# Fitting an antibody Fv to a DUF5071 protein

The binder covers a broad, mostly helical surface of a DUF5071 domain-containing protein from Bacillales. This surface mixes aromatic side chains with acidic and basic patches, and its loops offer exposed backbone for hydrogen bonding.

Target sequence: MDHLREYLPKDKHDFESVAVLKGLEREKITELIPNLLEWLRDMNWPIAAEIARLLLRYPEEVIPHLWMVLRSGDEIWKYWCLEYLVGELPRIHFLVFKEELERIANQPTRGEELEEVHSAARRVLEFFGTN

Starting antibody Fv: VH: DVQLQESGPSLVKPSQTLSLTCSVTGDSPKRLLLSWIRKFPGNRLEYMGFVGNPENVFYNPSLKSRISITRDTSKNQYYLDLNSVTTEDTATYYCANLQLHYWGQGTLVTVSA VL: DIVLTQSPATLSVTPGNSVSLSCRASQSIVNFLHWYQQKSHESPRLLIKYASNLLSGIPSRFSGSGSGTDFTLSINSVETEDFGMYFCQQSDDLPFTFGGGTKLEIK

Predicted structure:
Amino acid sequence: MDHLREYLPKDKHDFESVAVLKGLEREKITELIPNLLEWLRDMNWPIAAEIARLLLRYPEEVIPHLWMVLRSGDEIWKYWCLEYLVGELPRIHFLVFKEELERIANQPTRGEELEEVHSAARRVLEFFGTN
Amino acid sequence: DVQLQESGPSLVKPSQTLSLTCSVTGDSPKRLLLSWIRKFPGNRLEYMGFVGNPENVFYNPSLKSRISITRDTSKNQYYLDLNSVTTEDTATYYCANLQLHYWGQGTLVTVSA
Amino acid sequence: DIVLTQSPATLSVTPGNSVSLSCRASQSIVNFLHWYQQKSHESPRLLIKYASNLLSGIPSRFSGSGSGTDFTLSINSVETEDFGMYFCQQSDDLPFTFGGGTKLEIK
């Protein structure tokens, strides 16, 4: 783990590190997923879209960490992860989140409503057809 | 529900700047990252770039010295400026979200003298 | 840039028959390949994401397969509303790129 930290982006403009991460072995990337998810706290950060695409190469491995985000109380982080990760998963992996997305869409907390997490959840459900 | 609509001039003269607006309605899109795409005569599609905020912008290298993509969050509007156009910039221009799920209707811009 | 090559350029088919459209990438794009339909004077319509994920509201006669460099869109029992242009698009790297399209037309 400590030697893997050298692969992490140094700042929001470090596209070079993101390019290196794309060539890393699966075993190394999967250990870095929690650190990489931090970059989706704001998709307006320049490297965030590239990191989201990188994470989608590991759709099964990202699932436990997406649950950590959903439980975090950080509604903006939840918004971005729903819109740019959960909504982009293969259907089989999307189904893992279906019940929670339905709760957010229909019975959002005040924070989820304020940050429009319920709208993101509804869009994801509609996109996949919610059967 | 997100709805996108392009607007702007349909005719632009060579060497001028092509300027288009994308208006966004529906679900509040204050976090929308917006793309511009164009379709040339002959059905070739070209991804032009996207904007999230002033620090988060991508321009296709084929256009980088001529293109600017900006936004006005208070109006839910996004802007494309393409400088120094030639007849080769004649195309239908679309706005879409970053994931390219939602597209505007497109607007044809003809560049001719 | 990642080049997407679609073939054939034109496919003439009698309604009721099945077709397959090909998209080949110049390098591996894993499954980051998406299919669009575009009819005359309309915007592109997303059919399939990530090679094989059929979107809600798209008829089940559409399906997608492939990974790496070779991808296929299949339409079982083509219907008259299916005629138009089909484009593949990759999202593995910026700039995103599109294939040249396959025109599906009535035989």

Every structure and change in binding described here comes from computation rather than experiment. H: and L: mark the binder's heavy and light chains, and residues without a prefix belong to the target. Numbering is sequential along each chain, not an antibody scheme. Each design is built on and compared with the reference, meaning the best design so far.

## 1. L:F32->H + L:Y50->F

In CDR-L1, L:F32 lies against R53, L56 and R57. In CDR-L2, L:Y50 rests on E88 and hydrogen-bonds to it. Predicted affinity is about the same, so the starting Fv remains the reference.

The histidine keeps only L56, while the new phenylalanine, lacking a hydroxyl, loses the hydrogen bond but contacts both L56 and E88. The added nonpolar contact may offset the losses.

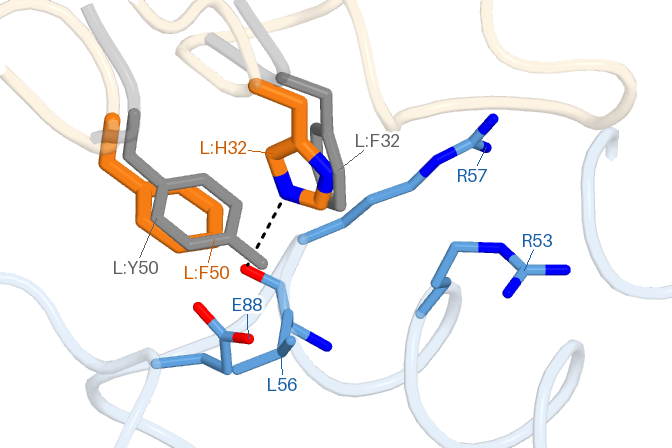
L:F32->H + L:Y50->F with R53, L56, R57 and E88, showing old side chains in gray, new ones in orange and target residues in blue. Throughout, dashed lines are the polar contacts of just the one model drawn; the text follows the consensus of the predictions, so the two can differ.

## 2. H:N53->F + H:H101->W

H:N53 in CDR-H2 sits against N44, and H:H101 in CDR-H3 hydrogen-bonds to E88 while touching F127. The pair gives far lower predicted affinity and is dropped.

The complex cannot be modelled reliably, so there are no new contacts to read. Bulky rings may overcrowd these polar sites, but either substitution could be responsible.

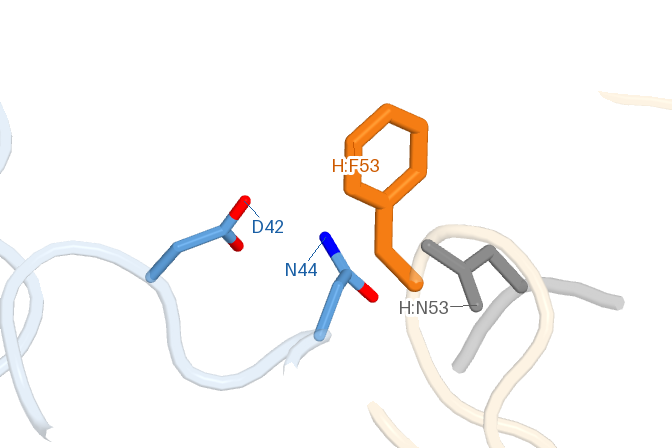
H:N53->F near D42 and N44, with the variant laid onto the reference pose.

## 3. H:L33->H + L:D93->T

H:L33 in CDR-H1 leans on W80. L:D93 in CDR-L3 forms a salt bridge with K22 but also sits near the like-charged E50. Predicted affinity is higher, and this becomes the reference.

The histidine contacts M43 and Y84 and hydrogen-bonds to N44 and Y84. The threonine only grazes K22, which now bonds to the backbone of L:D92, and H:P29 gains contact with R123. A polar ring plausibly suits the mixed surface around N44 better than leucine, and removing the aspartate may ease repulsion from E50. Their shares cannot be separated here.

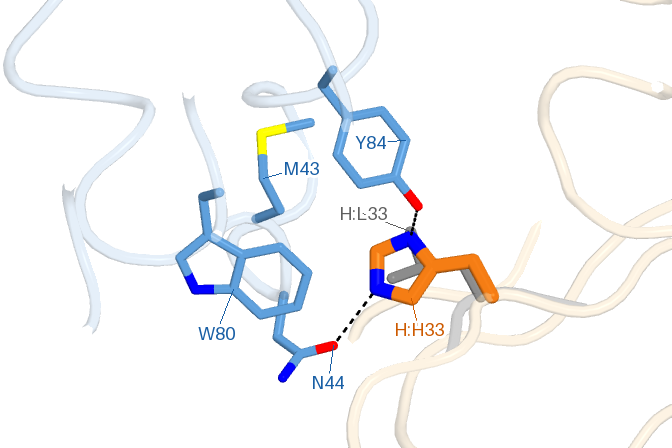
H:L33->H among M43, N44, W80 and Y84.

## 4. H:S28->N + L:L94->F

Both residues are marginal: H:S28 in CDR-H1 brushes E116, and L:L94 in CDR-L3 skims E50 and R53. Predicted affinity comes out lower, so neither substitution is kept.

The asparagine stays peripheral, and the phenylalanine settles against R53. These contacts do not explain the loss, but they show that added contact need not mean a better design.

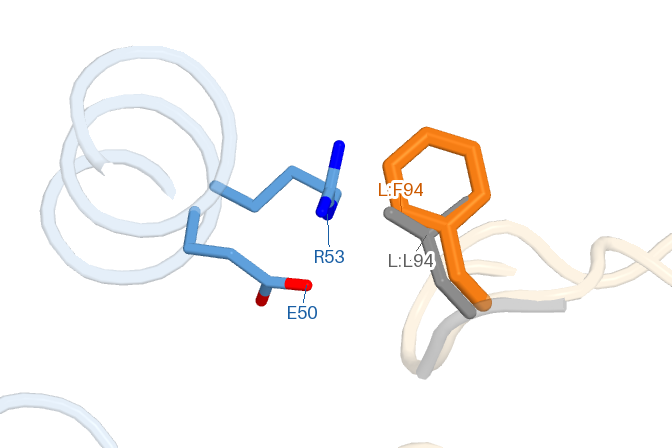
L:L94->F beside E50 and R53.

## 5. L:L55->K

L:L55 in CDR-L2 rests against F127. Lysine here gives higher predicted affinity and is carried forward.

It still contacts F127, as its long aliphatic stem allows. Elsewhere, packing is lost between H:P29 and R123, H:Q99 and E88, and H:H101 and F127, so the contacts offer no clear explanation. A positive charge may suit a region containing E88 and E126, although no new salt bridge appears.

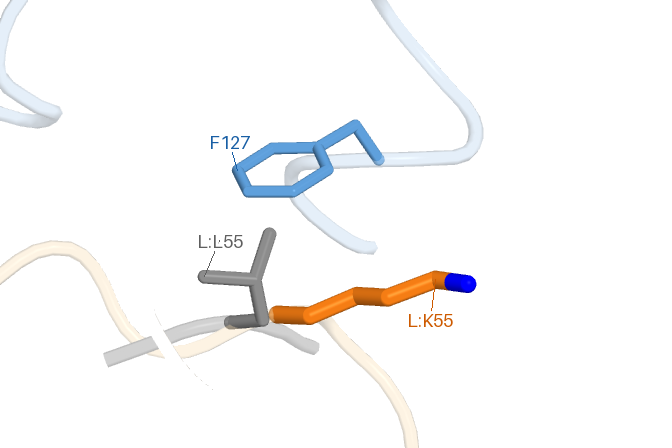
L:L55->K next to F127.

## 6. L:N53->L + L:S56->R

These CDR-L2 residues both engage the target's main chain. L:N53 hydrogen-bonds to the backbone of L89, while L:S56 bonds backbone to backbone with F127 and touches F128. Predicted affinity is far lower, and the reference stands.

The leucine trades its hydrogen bond for contact with P90. The arginine keeps the F127 bond but lies against E126 and G129 instead of F128, and H:H101 loses its bond to E88. Accommodating a long side chain at this edge may disturb neighboring contacts, though this pair alone cannot establish that.

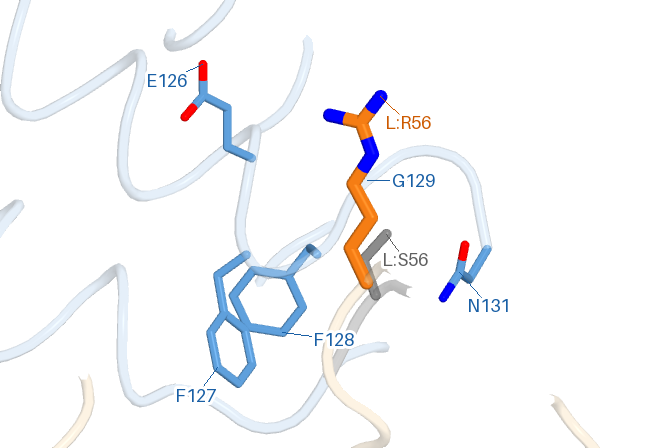
L:S56->R with E126, F127, F128, G129 and N131.

## 7. H:N56->D

H:N56 in CDR-H2 hydrogen-bonds to the backbone of M43 and sits against N44. With aspartate, predicted affinity is lower, so asparagine stays.

The N44 contact survives, but the M43 bond disappears, as does the bond from H:H33 to N44. The likely reason is that asparagine's amide can donate a hydrogen bond to a backbone carbonyl, whereas a carboxylate of nearly identical shape cannot.

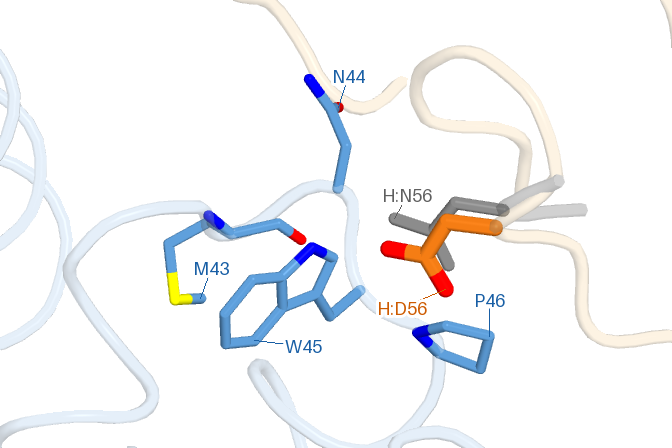
H:N56->D alongside M43, N44, W45 and P46.

## 8. H:L98->I + L:S91->K

H:L98 in CDR-H3 contacts Y84, and L:S91 in CDR-L3 just reaches R53. The result is lower predicted affinity, leaving the reference unchanged.

Isoleucine still meets Y84 and H:H33 gains packing with N44, but H:Q99 loses its own Y84 contact. The lysine only brushes R53 and E88. Branching near the backbone could shift CDR-H3, or the lysine could be poorly placed beside the positive R53.

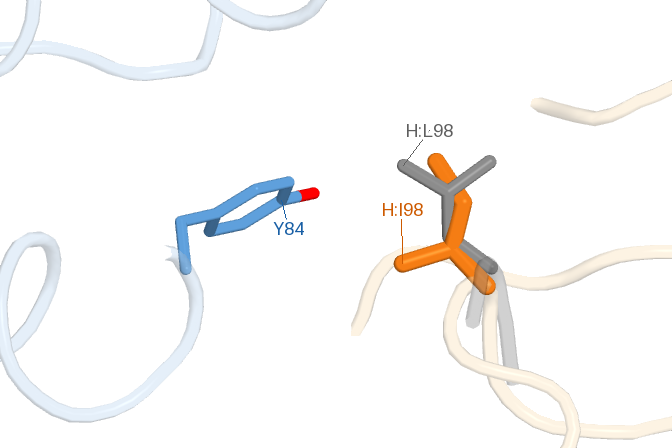
H:L98->I beside Y84.

## 9. L:F32->D + L:K55->M

L:F32 covers R53, L56 and R57, while L:K55 lies on F127. Predicted affinity is much lower, and both substitutions are discarded.

The Fv docks differently, with the aspartate just reaching R91 and the methionine making no consistent contact. An acid might look attractive near arginines, but this patch probably prefers a ring against L56 and the arginine stems. Losing the lysine may also contribute.

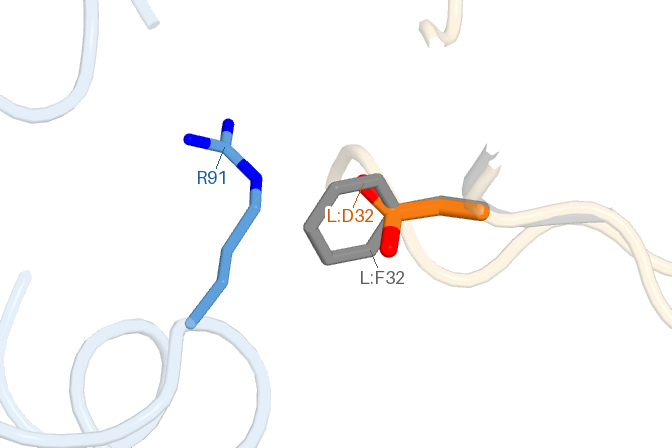
L:F32->D near R91, with the reference binder laid onto the variant's pose.

## 10. L:S91->R + L:L94->I

In CDR-L3, L:S91 has only glancing contact with R53, as does L:L94 with E50 and R53. This design has lower predicted affinity and is set aside.

Isoleucine remains as marginal as leucine, while the arginine brings its positive charge close to R53. Repulsion is the likeliest explanation and would fit the lysine in design 8, though neither basic residue is tested alone.

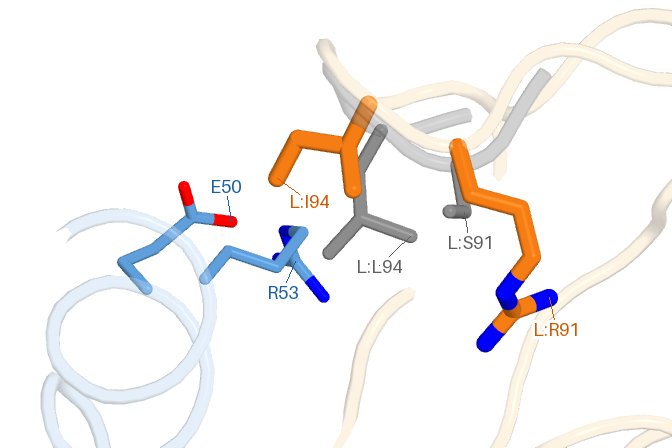
L:S91->R + L:L94->I with E50 and R53.

## 11. L:S91->T

This substitution adds a methyl group to the serine at the fringe of R53. Predicted affinity is essentially unchanged, and the reference keeps serine.

Threonine makes the same faint contact. Elsewhere, H:H101 and L:L46 gain contact with F127, while L:K49 loses its bond to the G87 backbone. The position appears to tolerate a small, neutral side chain.

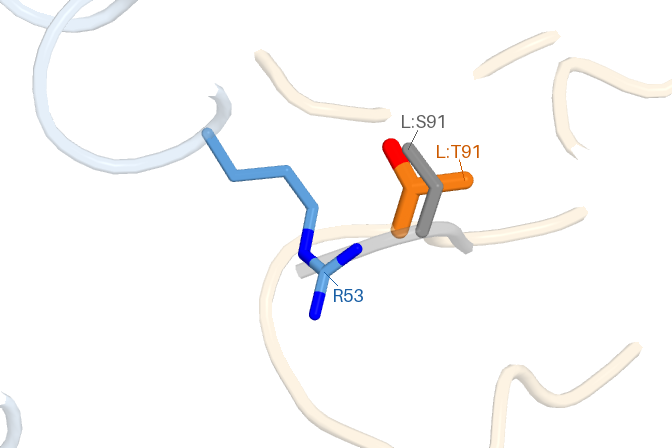
L:S91->T next to R53.

## 12. L:V30->M + L:F32->Y

In CDR-L1, L:V30 skims R57, and L:F32 spans R53, L56 and R57. Predicted affinity ends up far lower, so the pair is rejected.

The binder adopts another pose, with methionine against T130 and N131. Tyrosine contacts R91 and N131 and hydrogen-bonds to the latter's backbone. Since the smaller histidine is tolerated in design 1, extra bulk at either position may be what disfavors the original arrangement.

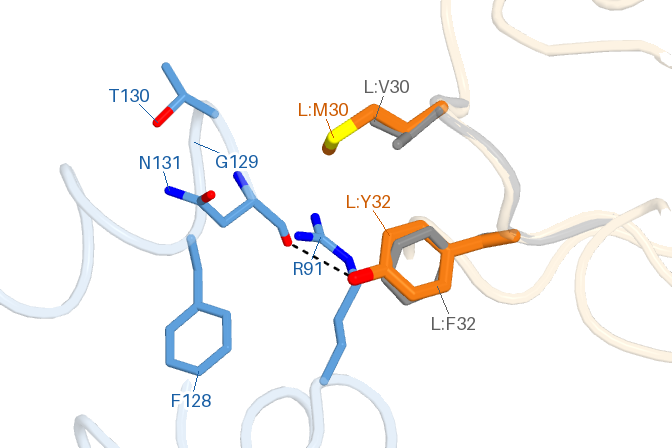
L:V30->M + L:F32->Y with R91, F128, G129, T130 and N131, with the reference binder laid onto the variant's pose.

## 13. H:G52->S + H:E55->R

In CDR-H2, H:G52 lies at the edge of N44, and H:E55 forms a salt bridge with K12. Together the substitutions give lower predicted affinity and are not retained.

Serine adds little at N44, and arginine finds no lasting partner. CDR-H1 contacts also shift: H:K30 loses its polar links to L114, E115 and E116, while H:D27 pairs with R122 and H:S28 engages Y79 and E116. Reversing the charge opposite K12 is a plausible cause, though replacing a flexible glycine could matter too.

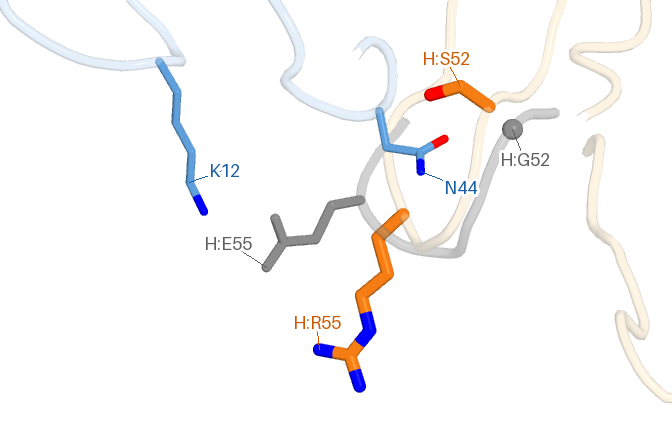
H:G52->S + H:E55->R with K12 and N44.

## 14. H:L98->Q + L:L94->Q

H:L98 rests on Y84, whereas L:L94 hardly reaches E50 and R53. With glutamine at both, predicted affinity is higher, making this the new reference.

H:Q98 keeps the packing and adds a hydrogen bond to Y84. H:H33 gives up its own bond to Y84 and gains packing with N44. L:Q94 remains peripheral. An amide may suit the tyrosine hydroxyl, and a polar residue may sit more comfortably than leucine beside E50 and R53, but neither substitution is isolated.

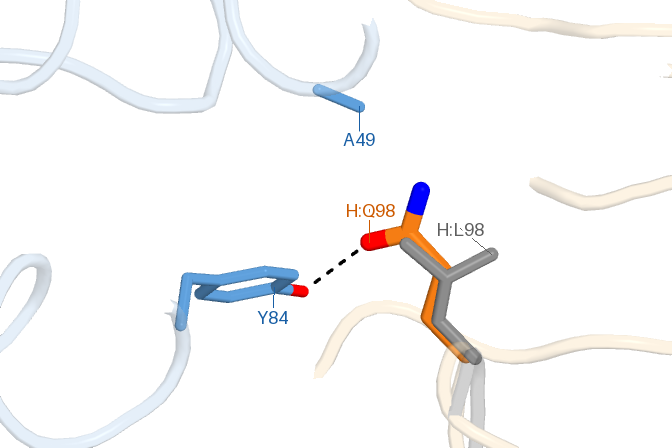
H:L98->Q with A49 and Y84.

## 15. H:R31->F + H:N56->E

H:R31 in CDR-H1 lies along I76, Y79 and W80, and holds E115 through a salt bridge and a hydrogen bond to its backbone. H:N56 bonds to the M43 backbone and touches N44. Predicted affinity is far lower, and the reference holds.

Phenylalanine retains Y79 and W80 and bonds to Y79 through its backbone, but loses I76 and E115. Glutamate contacts N44, W45 and P46 without bonding to M43. Hydrogen bonds from H:K30 and H:H33 also disappear. Packing apparently cannot replace these polar interactions, and the glutamate lacks a donor just as the aspartate does in design 7.

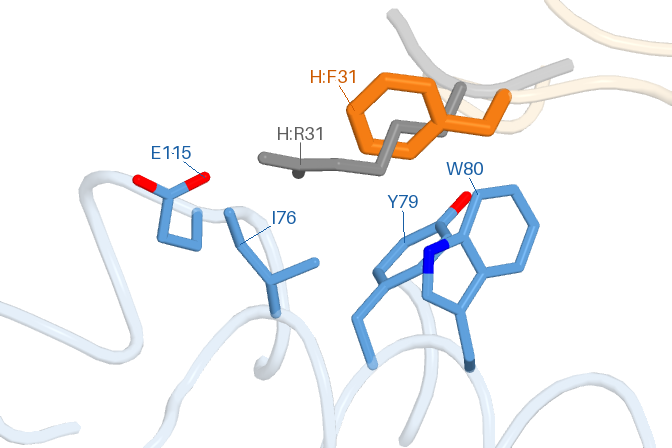
H:R31->F among I76, Y79, W80 and E115.

## 16. H:H33->L + L:K55->L

Both positions return to their starting leucines. In the reference, H:H33 contacts M43, N44 and W80 and hydrogen-bonds to N44, while L:K55 touches F127. The reversal gives lower predicted affinity, so histidine and lysine stay.

H:L33 meets W80 and Y84, and L:L55 still meets F127. Despite gains elsewhere, including a backbone bond from H:N53 to N44, H:Q98 loses its hydrogen bond to Y84 and L:N53 its bond to L89. This agrees with designs 3 and 5 and suggests that the polar residues help position their neighbors.

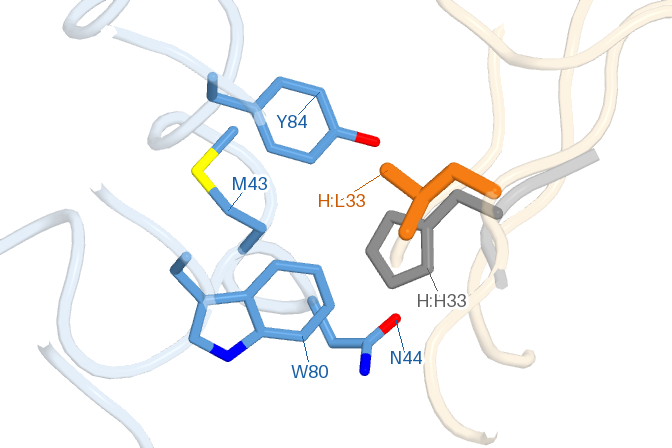
H:H33->L with M43, N44, W80 and Y84.

## 17. L:N53->L

L:N53 hydrogen-bonds to the L89 backbone and touches F127. Leucine leaves predicted affinity about level and is not adopted.

It contacts R91, F127 and F128, which may compensate for the lost bond. This points to L:S56->R, alone or in combination, as the likely problem in design 6, although the reference has changed since then.

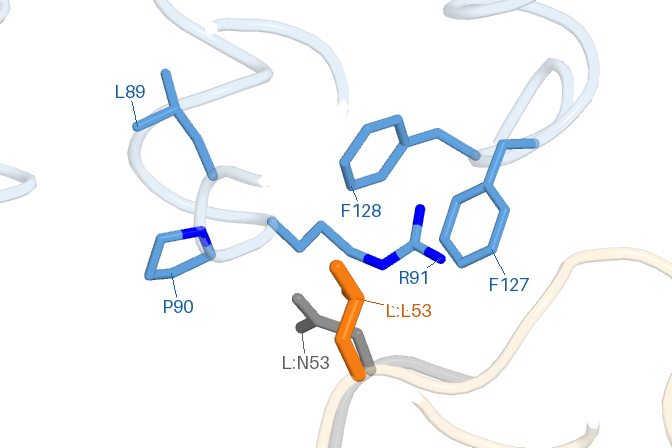
L:N53->L with L89, P90, R91, F127 and F128.

## The resulting Fv and what the target wants

Design 14 is the best overall, with far higher predicted affinity than the start. It carries H:L33->H + H:L98->Q + L:L55->K + L:D93->T + L:L94->Q.

Final sequence: VH: DVQLQESGPSLVKPSQTLSLTCSVTGDSPKRLHLSWIRKFPGNRLEYMGFVGNPENVFYNPSLKSRISITRDTSKNQYYLDLNSVTTEDTATYYCANQQLHYWGQGTLVTVSA VL: DIVLTQSPATLSVTPGNSVSLSCRASQSIVNFLHWYQQKSHESPRLLIKYASNLKSGIPSRFSGSGSGTDFTLSINSVETEDFGMYFCQQSDTQPFTFGGGTKLEIK

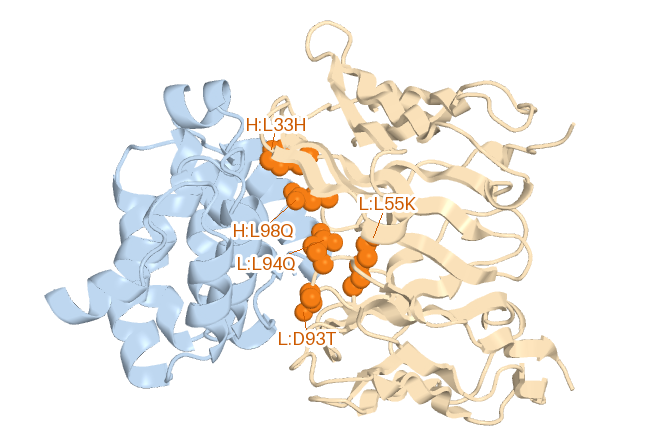
The whole final complex, with the target pale blue, the binder pale orange and side chains that differ from the start as orange spheres.

On the heavy chain, the predictions favor side chains that combine packing with polar bonding. These include arginine at H:31 for Y79, W80 and E115, histidine at H:33 for N44, a donor amide at H:56 for the M43 backbone, and glutamine at H:98 for Y84. Around them, H:K30 pairs with E115, H:E55 with K12, H:Q99 with the E83 backbone and H:H101 with E88.

On the light chain, they favor a modest ring at L:32 against R53, L56 and R57, and lysine at L:55 beside F127, the only gain traced to a single substitution. Small neutral residues suit L:56 and L:91, and the best design has uncharged polar ones at L:93 and L:94. L:50 and L:53 appear able to trade a hydrogen bond for packing. The salt bridges from L:K49 to E88 and L:D92 to R57 remain in the final model but are untested.

The predictions disfavor acids at H:56 or L:32, positive charge facing K12 or R53, and added bulk in CDR-L1 or at H:53, H:101 and L:56. Apart from aspartate at H:56, these warnings come from paired substitutions, so the blame on any one position is tentative.